# Reading an Antibody Interface on the Phage Tail Tube Protein GTA-gp10

Target, phage tail tube protein GTA-gp10 from Roseobacteraceae: MSARRGAIPFEVDGTTFQMRFSVNAMLAYEDKFGENFVGALREMEDKDVPDFKRLRGLFWAGVGPDQISVEEAGELISDVGFSGAVALITQAAQAAFPEAVADKADDQGNAAAGGKPREKAKAST

Starting antibody, heavy then light chain, each numbered sequentially from its own first residue: VH: EVQLVESGGGLVQPGGSLRLSCAASGFTFSLHDMVWVRQAPGKGLEWVAFIFLDGSLKYYADTMKGRFTISRDNSKNTLYLQMNSLRAEDTAVYYCTRVALFNPEKEVWGQGTLVTVSS VL: DIQMTQSPSSLSASVGDRVTITCSASSSVENVYWYQQKPGKSPKPWIYRASNLHSGVPSRFSGSGSGTDFTLTISSLQPEDFATYYCQHRYNNLWTFGQGTKVEIK

This is the structural model for those sequences.
């Protein structure tokens, strides 16, 4: 594990940043954008061409809502490149969810057929 | 139309080497982690190795440590497994897989390639 | 390291029977995954995060469990359910499979 749990370092123009999805980062994402954090990660994985608004929001939340603005997150993405941004988010998300998170089937499949209870809380939208 | 096609399997003597390839198509290969899994004839599934989407991070099962190297070439959409110092117990079908961390419906397995290590 | 132990190793049952396969982890885990594999074919993802069916999996299949004990259940066994079923756990970049349960009809 890294020296700081779940933090993934990166550098832009000599400045070191860290990408980390703490609980507060996830809540900040959900509060700011009104959509479920885990759902956003899932949508990013679903697409060959990512939703840039979602990518920027996830990046912003991971670097730190108190450290950069959403627009500054967009500039950092341009600096590390699209593939670099996805790599950072993916690695930080893996560190935060080492056994992965619920997906669409908790919303539809077994619960619809068998009435299974849902365990995960989702952000209000 | 998402496909993973393994190749490079075959018959090899103990102590020999072999490089497996997995050709990916129908998706953006550089955005996905990849795994090799093997299955000896009549036996269960065994995880072999993992590689992060940009190649920067690699993990191996203890039994392969030092003998196998996972790698990828994102410009060619290809995953590799270099196998050295092969032993009879390495005889197996080797599958490549596209990892799906958050949407399990995106997990993909190839059809496998057979490696036979025999004197 | 987590070890995954399946029980039974094999079973034989009649069409229409209820079949239950268990998977025990050596220590508590959040979730397991299940795969179906037919002879000569690659494994198919079948159930994820303990209880969720992959698309196309018949509703007679279900998964349950938490902690160390997980089950896959087929409510009314059909001839096409002949296969070997594997449970799996994932932690970071490590995948650990159970040894498999072979289900035979008859």
């Amino acid at each position: 594990m890294s020296a700081r749990r779940g933090a993934i370092p990166f550098e832009v123009d000599g400045t070191t940043f860290q990408m980390r999805f703490s609980v507060n980062a996830m809540l900040a994402y959900e509060d700011k954008f009104g959509e479920n954090f885990v759902g956003a990660l899932r949508e990013m994985e679903d697409k060959d061409v990512p939703d840039f608004k979602r990518l920027r929001g996830l990046f912003w939340a991971g670097v730190g809502p108190d450290q950069i603005s959403v627009e500054e997150a967009g500039e950092l993405i341009s600096d590390v490149g699209f593939s670099g941004a996805v790599a950072l988010i993916t690695q930080a998300a893996q560190a935060a969810f080492p056994e992965a998170v619920a997906d669409k089937a908790d919303d539809q499949g077994n619960a619809a057929a068998g009435g299974k209870p849902r365990e995960k809380a989702k952000a209000s939208t | 139309e998402v496909q993973l096609v393994e190749s490079g399997g075959g018959l090899v003597q103990p102590g020999g080497s072999l490089r497996l390839s997995c050709a990916a198509s129908g998706f953006t290969f550089s955005l996905h982690d990849m795994v090799w899994v093997r299955q000896a004839p009549g036996k269960g599934l065994e995880w072999v190795a993992f590689i992060f989407l940009d190649g920067s991070l690699k993990y191996y099962a203890d039994t392969m440590k030092g003998r196998f190297t996972i790698s990828r070439d994102n410009s060619k959409n290809t995953l590799y497994l270099q196998m050295n110092s092969l032993r009879a117990e390495d005889t197996a079908v080797y599958y490549c897989t596209r990892v799906a961390l958050f949407n399990p419906e995106k997990e993909v397995w190839g059809q496998g390639t057979l490696v036979t290590v025999s004197s | 390291d987590i070890q995954m132990t399946q029980s039974p190793s094999s079973l034989s049952a009649s069409v229409g029977d209820r079949v239950t396969i268990t998977c025990s982890a050596s220590s508590s885990v959040e979730n397991v995954y299940w795969y179906q594999q037919k002879p000569g074919k690659s494994p198919k993802p079948w159930i994820y995060r303990a209880s969720n069916l992959h698309s196309g999996v018949p509703s007679r299949f279900s998964g349950s469990g938490s902690g160390t004990d997980f089950t896959l259940t087929i409510s009314s066994l059909q001839p096409e359910d002949f296969a070997t079923y594997y449970c799996q756990h994932r932690y970071n970049n490590l995948w650990t499979f159970g040894q498999g349960t072979k289900v035979e009809i008859k």

Every structure here, and every gain, loss or lack of change, is a computational estimate, not a measurement.

## Step 1: heavy N103H

Asn103 sits in CDR-H3 of the heavy chain. What happens if its small amide becomes the ring of His?

Prediction: the mutation is computed to be strongly unfavorable, so the starting antibody remains the working design. Asn103 hydrogen-bonds through its side chain to target Asp46 and through its backbone to target Glu45, and it also touches target Arg42. With His103, the model finds no reliable placement. Perhaps the bulkier ring does not fit where the compact amide did.

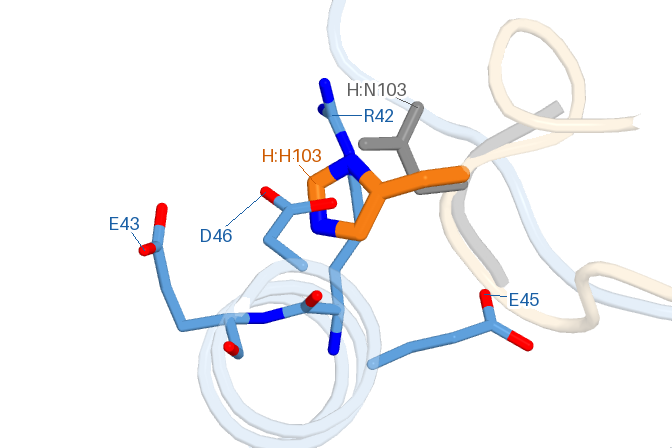
Heavy N103H near target Arg42, Glu43, Glu45 and Asp46, with the old side chain gray, the new one orange and the target blue. These views use one predicted model apiece and draw its polar contacts as dashes; only those that persist from model to model count as bonds in the text.

## Step 2: heavy F52L

Phe52 is in CDR-H2. Does this position prefer an aromatic ring or a smaller, branched aliphatic chain?

Prediction: F52L is computed to be favorable, and it joins the working design. Phe52 lies against target Ala87, Thr90 and Gln91; Leu52 keeps Ala87 and Gln91 but gives up Thr90. The binder shifts, and neighboring heavy Leu53 exchanges its own Thr90 contact for Ser83 and Val86. A likely reason is that the smaller side chain lets this loop settle differently on the helix.

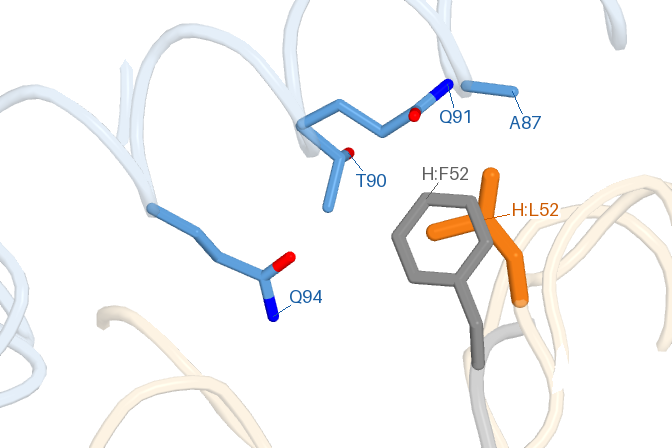
Heavy F52L beside target Ala87, Thr90, Gln91 and Gln94.

## Step 3: light N31S

Now the light chain. Asn31 belongs to CDR-L1. What does trimming it to Ser do?

Prediction: harmless, with no real change computed either way, and the mutation is not kept. Asn31 has only a slight contact with target Glu99, and Ser31 has no lasting one, although the binder shifts a little. The simplest inference is that a side chain doing so little can be shortened at little cost.

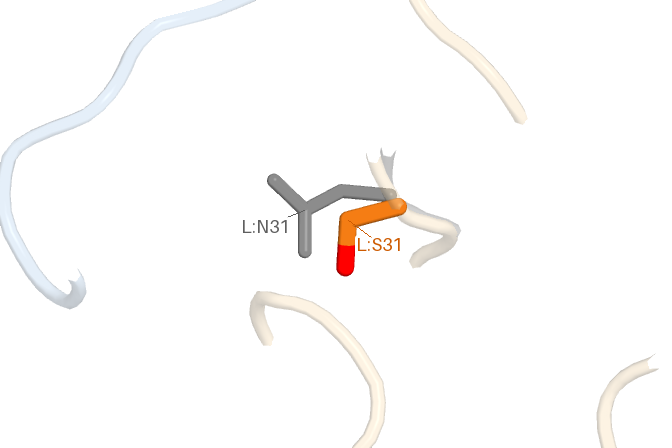
Light N31S, with no target residue close enough to be drawn.

## Step 4: light N92D

Asn92 is in CDR-L3. Asp has nearly the same shape but carries a negative charge. Does the charge matter?

Prediction: this mutation is predicted to be very harmful, and Asn92 stays. In the working design Asn92 makes only light contact with target Gln94 and Pro98, yet with Asp92 the model no longer offers a trustworthy arrangement. So few contacts cannot fully explain so large an effect. One possible reason is repulsion, since target Glu99, also negative, lies next to Pro98.

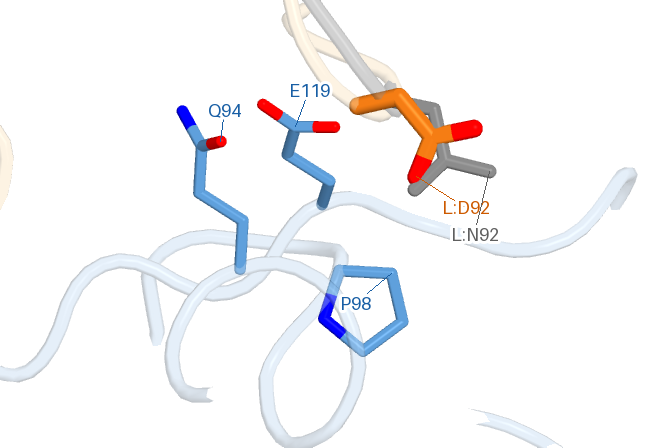
Light N92D with target Gln94, Pro98 and Glu119.

## Step 5: heavy K106V

Back to CDR-H3 of the heavy chain, where Lys106 is long and positively charged. Could a short, greasy Val stand in for it?

Prediction: the swap is computed to be strongly unfavorable, and the working design keeps Lys106. That side chain hydrogen-bonds to the backbone of target Asp46 and rests against the same residue. With Val106 no dependable placement emerges. Val has neither a charge nor a hydrogen-bonding group in its side chain, which probably accounts for much of the loss beside an acidic residue.

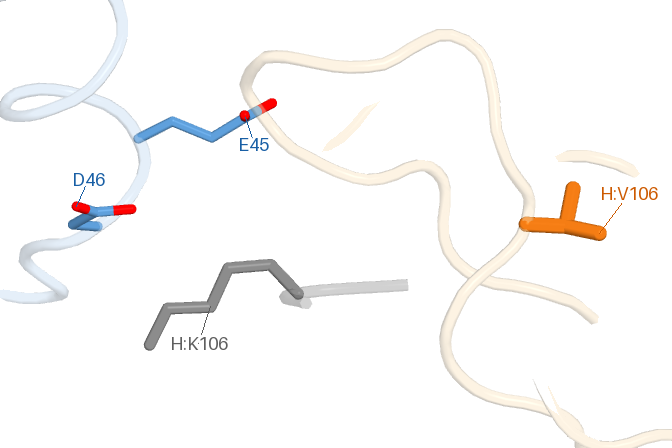
Heavy K106V near target Glu45 and Asp46.

## Step 6: heavy F102T

Phe102 is also in CDR-H3. What if this large aromatic residue becomes the small, polar Thr?

Prediction: very harmful, by the computed comparison, so Phe102 remains. It lies against target Leu41, Arg42, Glu45 and Ala93, while its backbone hydrogen-bonds to Glu45. The Thr102 variant has no pose the model can stand behind. Thr is probably too small and too polar to replace the ring's broad hydrophobic surface.

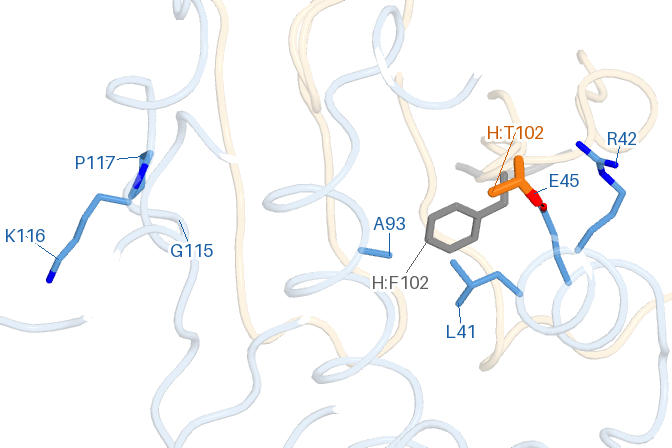
Heavy F102T with target Leu41, Arg42, Glu45, Ala93, Gly115, Lys116 and Pro117.

## Step 7: heavy H32K

His32 sits in CDR-H1. What does a longer side chain with a full positive charge do here?

Prediction: H32K is computed to be highly favorable, and the working design takes it on. His32 only grazes target Glu45. Lys32 instead forms a salt bridge with target Asp48 and a hydrogen bond to that residue's backbone. After a shift of the binder, neighboring heavy Leu31 also gains target Val49 and Ser83. Opposite charges meeting is the natural explanation.

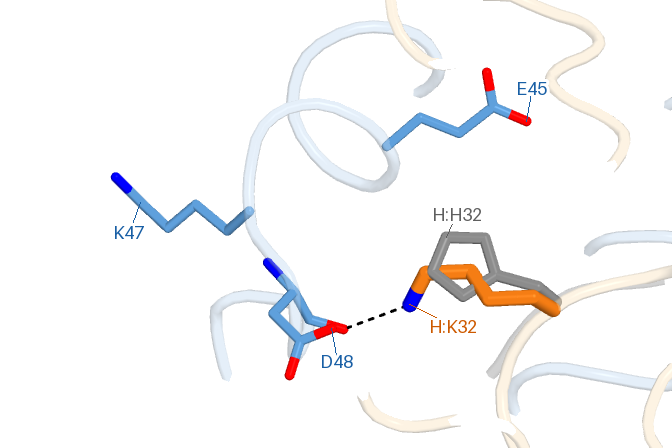
Heavy H32K near target Glu45, Lys47 and Asp48.

## Step 8: heavy T28S and S30L

Two mutations arrive together in CDR-H1: Thr28 loses a methyl group, and Ser30 becomes a larger, greasy Leu. How does the pair fare?

Prediction: together they are predicted to be very harmful, and neither is kept. Ser28 still hydrogen-bonds to target Asp48, and Leu30, like Ser30, makes only a slight contact with Ser83. The losses fall on their neighbors: heavy Leu31 lets go of Val49 and Ser83, and Lys32 loses its hydrogen bond to the Asp48 backbone. Disturbing this loop seems costly, but the pair does not show which mutation is responsible.

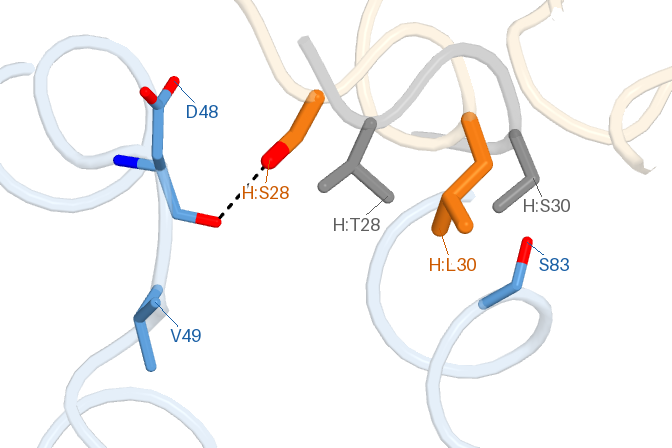
Heavy T28S and S30L beside target Asp48, Val49 and Ser83.

## Step 9: heavy F102G

Phe102 again, this time with the side chain removed altogether. Can the backbone carry the position alone?

Prediction: strongly unfavorable, as computed, and Phe102 stays in the working design. The ring now reaches target Phe97 and Val101 as well as Leu41, Arg42, Glu45 and Ala93, and the backbone hydrogen bond to Glu45 is in place. With Gly102 the model cannot settle on a placement. Gly offers no hydrophobic surface and makes the loop more flexible, and either could contribute.

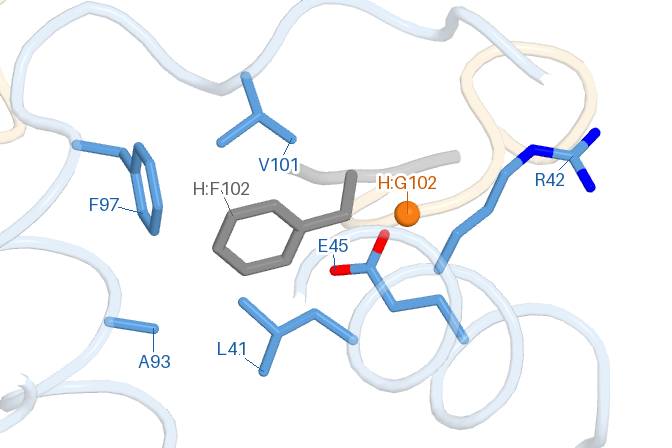
Heavy F102G with target Leu41, Arg42, Glu45, Ala93, Phe97 and Val101.

## Step 10: heavy K106Y and light Y33R

One mutation falls in each chain: Lys106 of CDR-H3 becomes Tyr, and Tyr33 of CDR-L1 becomes Arg. Is the exchange worthwhile?

Prediction: the pair is computed to be unfavorable, and the working design is unchanged. Tyr106 keeps both the hydrogen bond to the Asp46 backbone and the contact with that residue. Light Arg33 gains a salt bridge with target Asp103, where Tyr33 had only slight contact with Glu99 and Ala100. The listed contacts therefore do not explain the loss. Removing the Lys charge beside Asp46 may play a part, but the two changes are not separated.

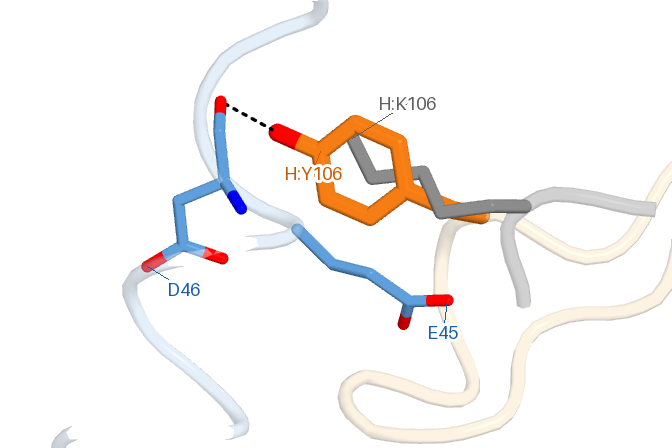
Heavy K106Y near target Glu45 and Asp46.

## Step 11: heavy L101I and light N31Y

Another pair: Leu101 of CDR-H3 becomes its isomer Ile, and Asn31 of CDR-L1 becomes the large aromatic Tyr. What do they do together?

Prediction: the combination is predicted to be helpful, and both mutations enter the working design. Ile101 repeats what Leu101 did, a backbone hydrogen bond to target Glu45 and contact with Gln94. Light Tyr31 newly covers target Ala100 and Ala102, and light Arg49 gains Ala100, while light Asn93 loses a hydrogen bond to Gln94. The new contacts point toward Tyr31's larger surface, though the credit remains shared.

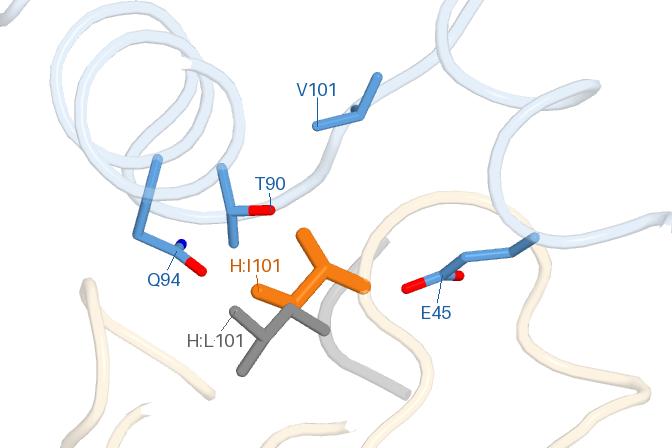
Heavy L101I near target Glu45, Thr90, Gln94 and Val101.

## Step 12: heavy L57K

Leu57 is in CDR-H2. Lys helped at position 32; does it suit this position too?

Prediction: L57K is computed to be unfavorable, so Leu57 stays. Leu57 rests against target Gln91, and Lys57 replaces that contact with a hydrogen bond to the same residue as the binder shifts. Gln91 is polar but uncharged, so Lys probably gives up hydrophobic contact without finding an opposite charge.

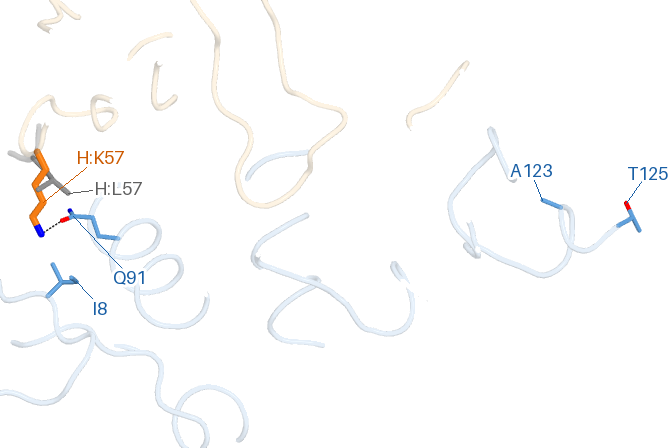
Heavy L57K with target Ile8, Gln91, Ala123 and Thr125.

## Step 13: light N93Y

Asn93 is in CDR-L3. Does a large aromatic side chain add anything here?

Prediction: harmless, with no meaningful difference computed, and Asn93 is retained. Tyr93 makes fuller contact with target Gln94 than Asn93 does. Elsewhere, light Tyr31 loses Ala100, and light Arg49 trades Ala100 for Val101. The gains and losses may simply cancel.

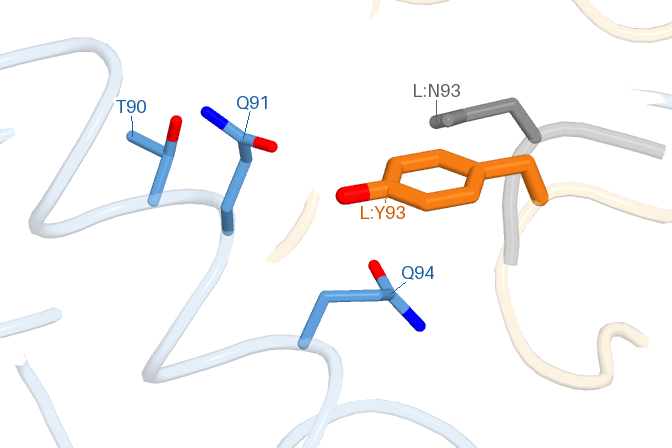
Light N93Y beside target Thr90, Gln91 and Gln94.

## Step 14: heavy L52F and F102Y

Here Leu52 returns to Phe, while Phe102 gains a hydroxyl group as Tyr. Can the two aromatic residues work together?

Prediction: the pair is predicted to be very harmful, and the working design keeps Leu52 and Phe102. Phe52 touches target Gln91 and Gln94 but not Ala87. Tyr102 holds Leu41 and Glu45 and reaches Arg42, yet loses Ala93 and Val101; light Tyr31 also loses Ala102. The added polar group may suit that hydrophobic patch poorly, but the pair leaves each mutation's share unknown.

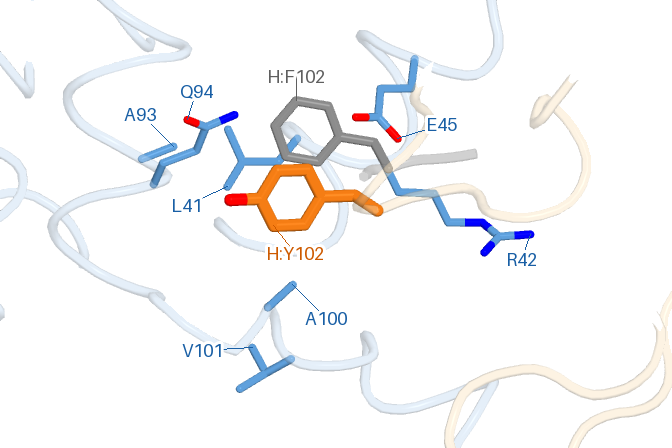
Heavy F102Y with target Leu41, Arg42, Glu45, Ala93, Gln94, Ala100 and Val101.

## Step 15: heavy D33T

Asp33 sits in CDR-H1. What follows when its negative charge gives way to neutral Thr?

Prediction: the change is computed to be neutral, and Asp33 stays. Asp33 has only a faint contact with target Thr90, and Thr33 has no steady one. With so little at stake, a small effect is unsurprising.

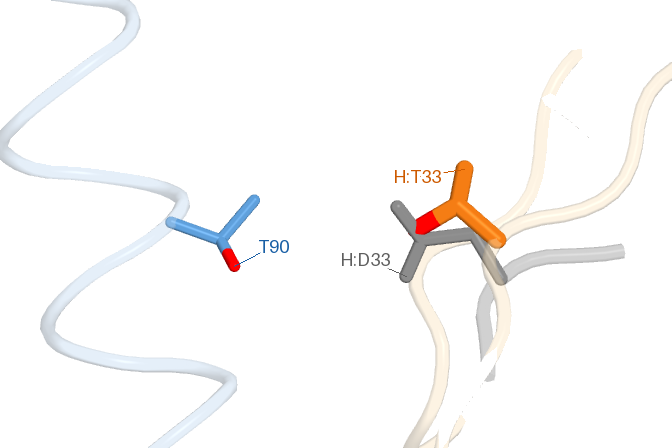
Heavy D33T near target Thr90.

## Step 16: heavy K32R and F102L

Lys32 becomes Arg, which keeps the positive charge, and Phe102 becomes Leu, which stays hydrophobic but loses the ring. Are these conservative swaps tolerated?

Prediction: together they are computed to be strongly unfavorable, and neither is adopted. Lys32 has its salt bridge and backbone hydrogen bond at target Asp48; Phe102 covers Leu41, Glu45, Ala93 and Val101. The double variant yields no placement worth trusting at either position. Losing the ring's surface may matter, but the effect of Arg32 cannot be isolated.

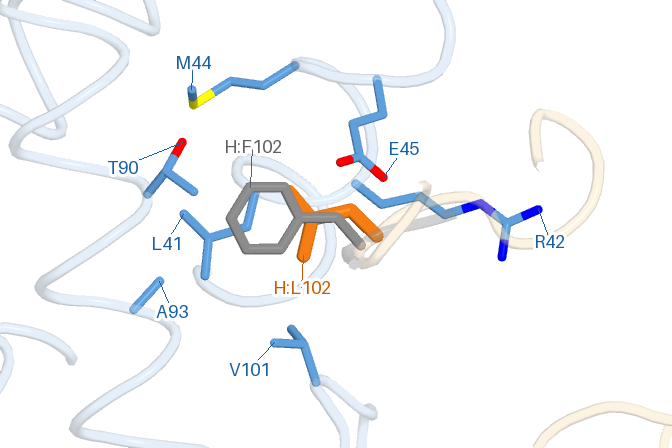
Heavy F102L with target Leu41, Arg42, Met44, Glu45, Thr90, Ala93 and Val101.

## Step 17: heavy L31F

Leu31 is in CDR-H1, among hydrophobic target residues. Is a larger aromatic ring an improvement?

Prediction: L31F is computed to be unfavorable, and Leu31 stays. Phe31 keeps target Val49, Phe82, Ser83 and Val86 and adds Pro50. The binder shifts, however: heavy Lys106 loses its hydrogen bond to the Asp46 backbone and light Tyr31 loses Ala102, though light Asn93 gains a hydrogen bond to Gln94. The extra bulk probably costs more nearby than it gains.

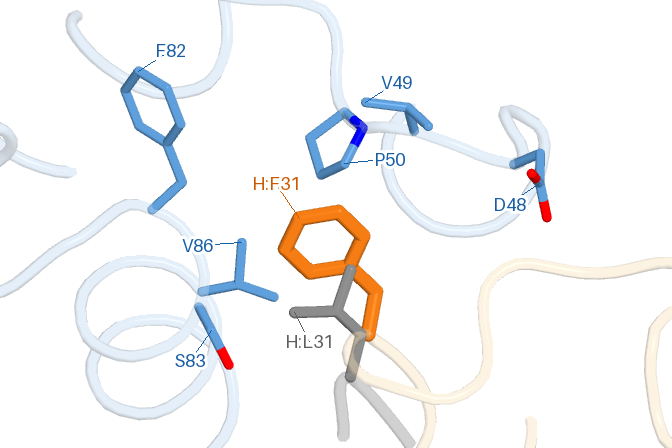
Heavy L31F beside target Asp48, Val49, Pro50, Phe82, Ser83 and Val86.

## The design that comes out ahead

The best design overall is the one in place since step 11, carrying heavy H32K, F52L and L101I and light N31Y. It is predicted to be far better than the starting antibody.

Final antibody, heavy then light chain: VH: EVQLVESGGGLVQPGGSLRLSCAASGFTFSLKDMVWVRQAPGKGLEWVAFILLDGSLKYYADTMKGRFTISRDNSKNTLYLQMNSLRAEDTAVYYCTRVAIFNPEKEVWGQGTLVTVSS VL: DIQMTQSPSSLSASVGDRVTITCSASSSVEYVYWYQQKPGKSPKPWIYRASNLHSGVPSRFSGSGSGTDFTLTISSLQPEDFATYYCQHRYNNLWTFGQGTKVEIK

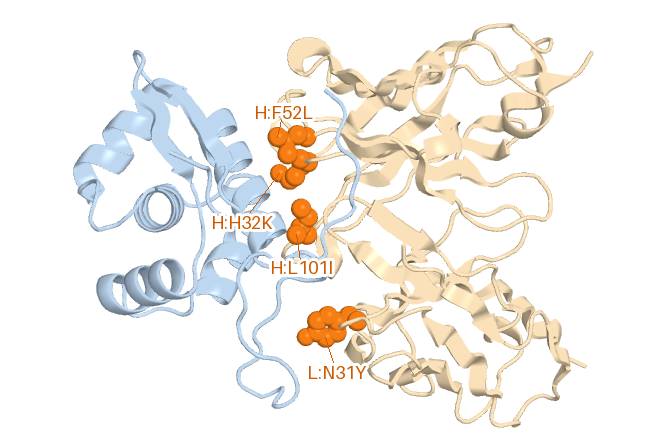
The whole final complex, with the target pale blue, the binder pale orange and the side chains that differ from the start shown as orange spheres.

## What this target wants from a binder

The predictions favor Phe at heavy 102, over target Leu41, Ala93 and Val101. Thr and Gly fail there on their own; Tyr and Leu appear only in failing pairs, so the case against them is weaker.

Around the acidic residues Glu45, Asp46 and Asp48, they favor Lys at heavy 32 and 106 and the compact Asn at heavy 103. Val at 106 does badly, Tyr at 106 is doubtful, and Arg at 32 is unresolved.

Along the helix from Ser83 to Gln91, they favor Leu at heavy 31, 52, 53 and 57, although 53 is never varied. Avoid Phe at 31 and Lys at 57.

On the light chain, Tyr31 looks useful against Ala100 and Ala102, though its benefit is shared with heavy L101I. Keep Asn92 neutral, because Asp is strongly disfavored. Light 93 and heavy 33 tolerate the one change tried at each, so they are reasonable places to explore.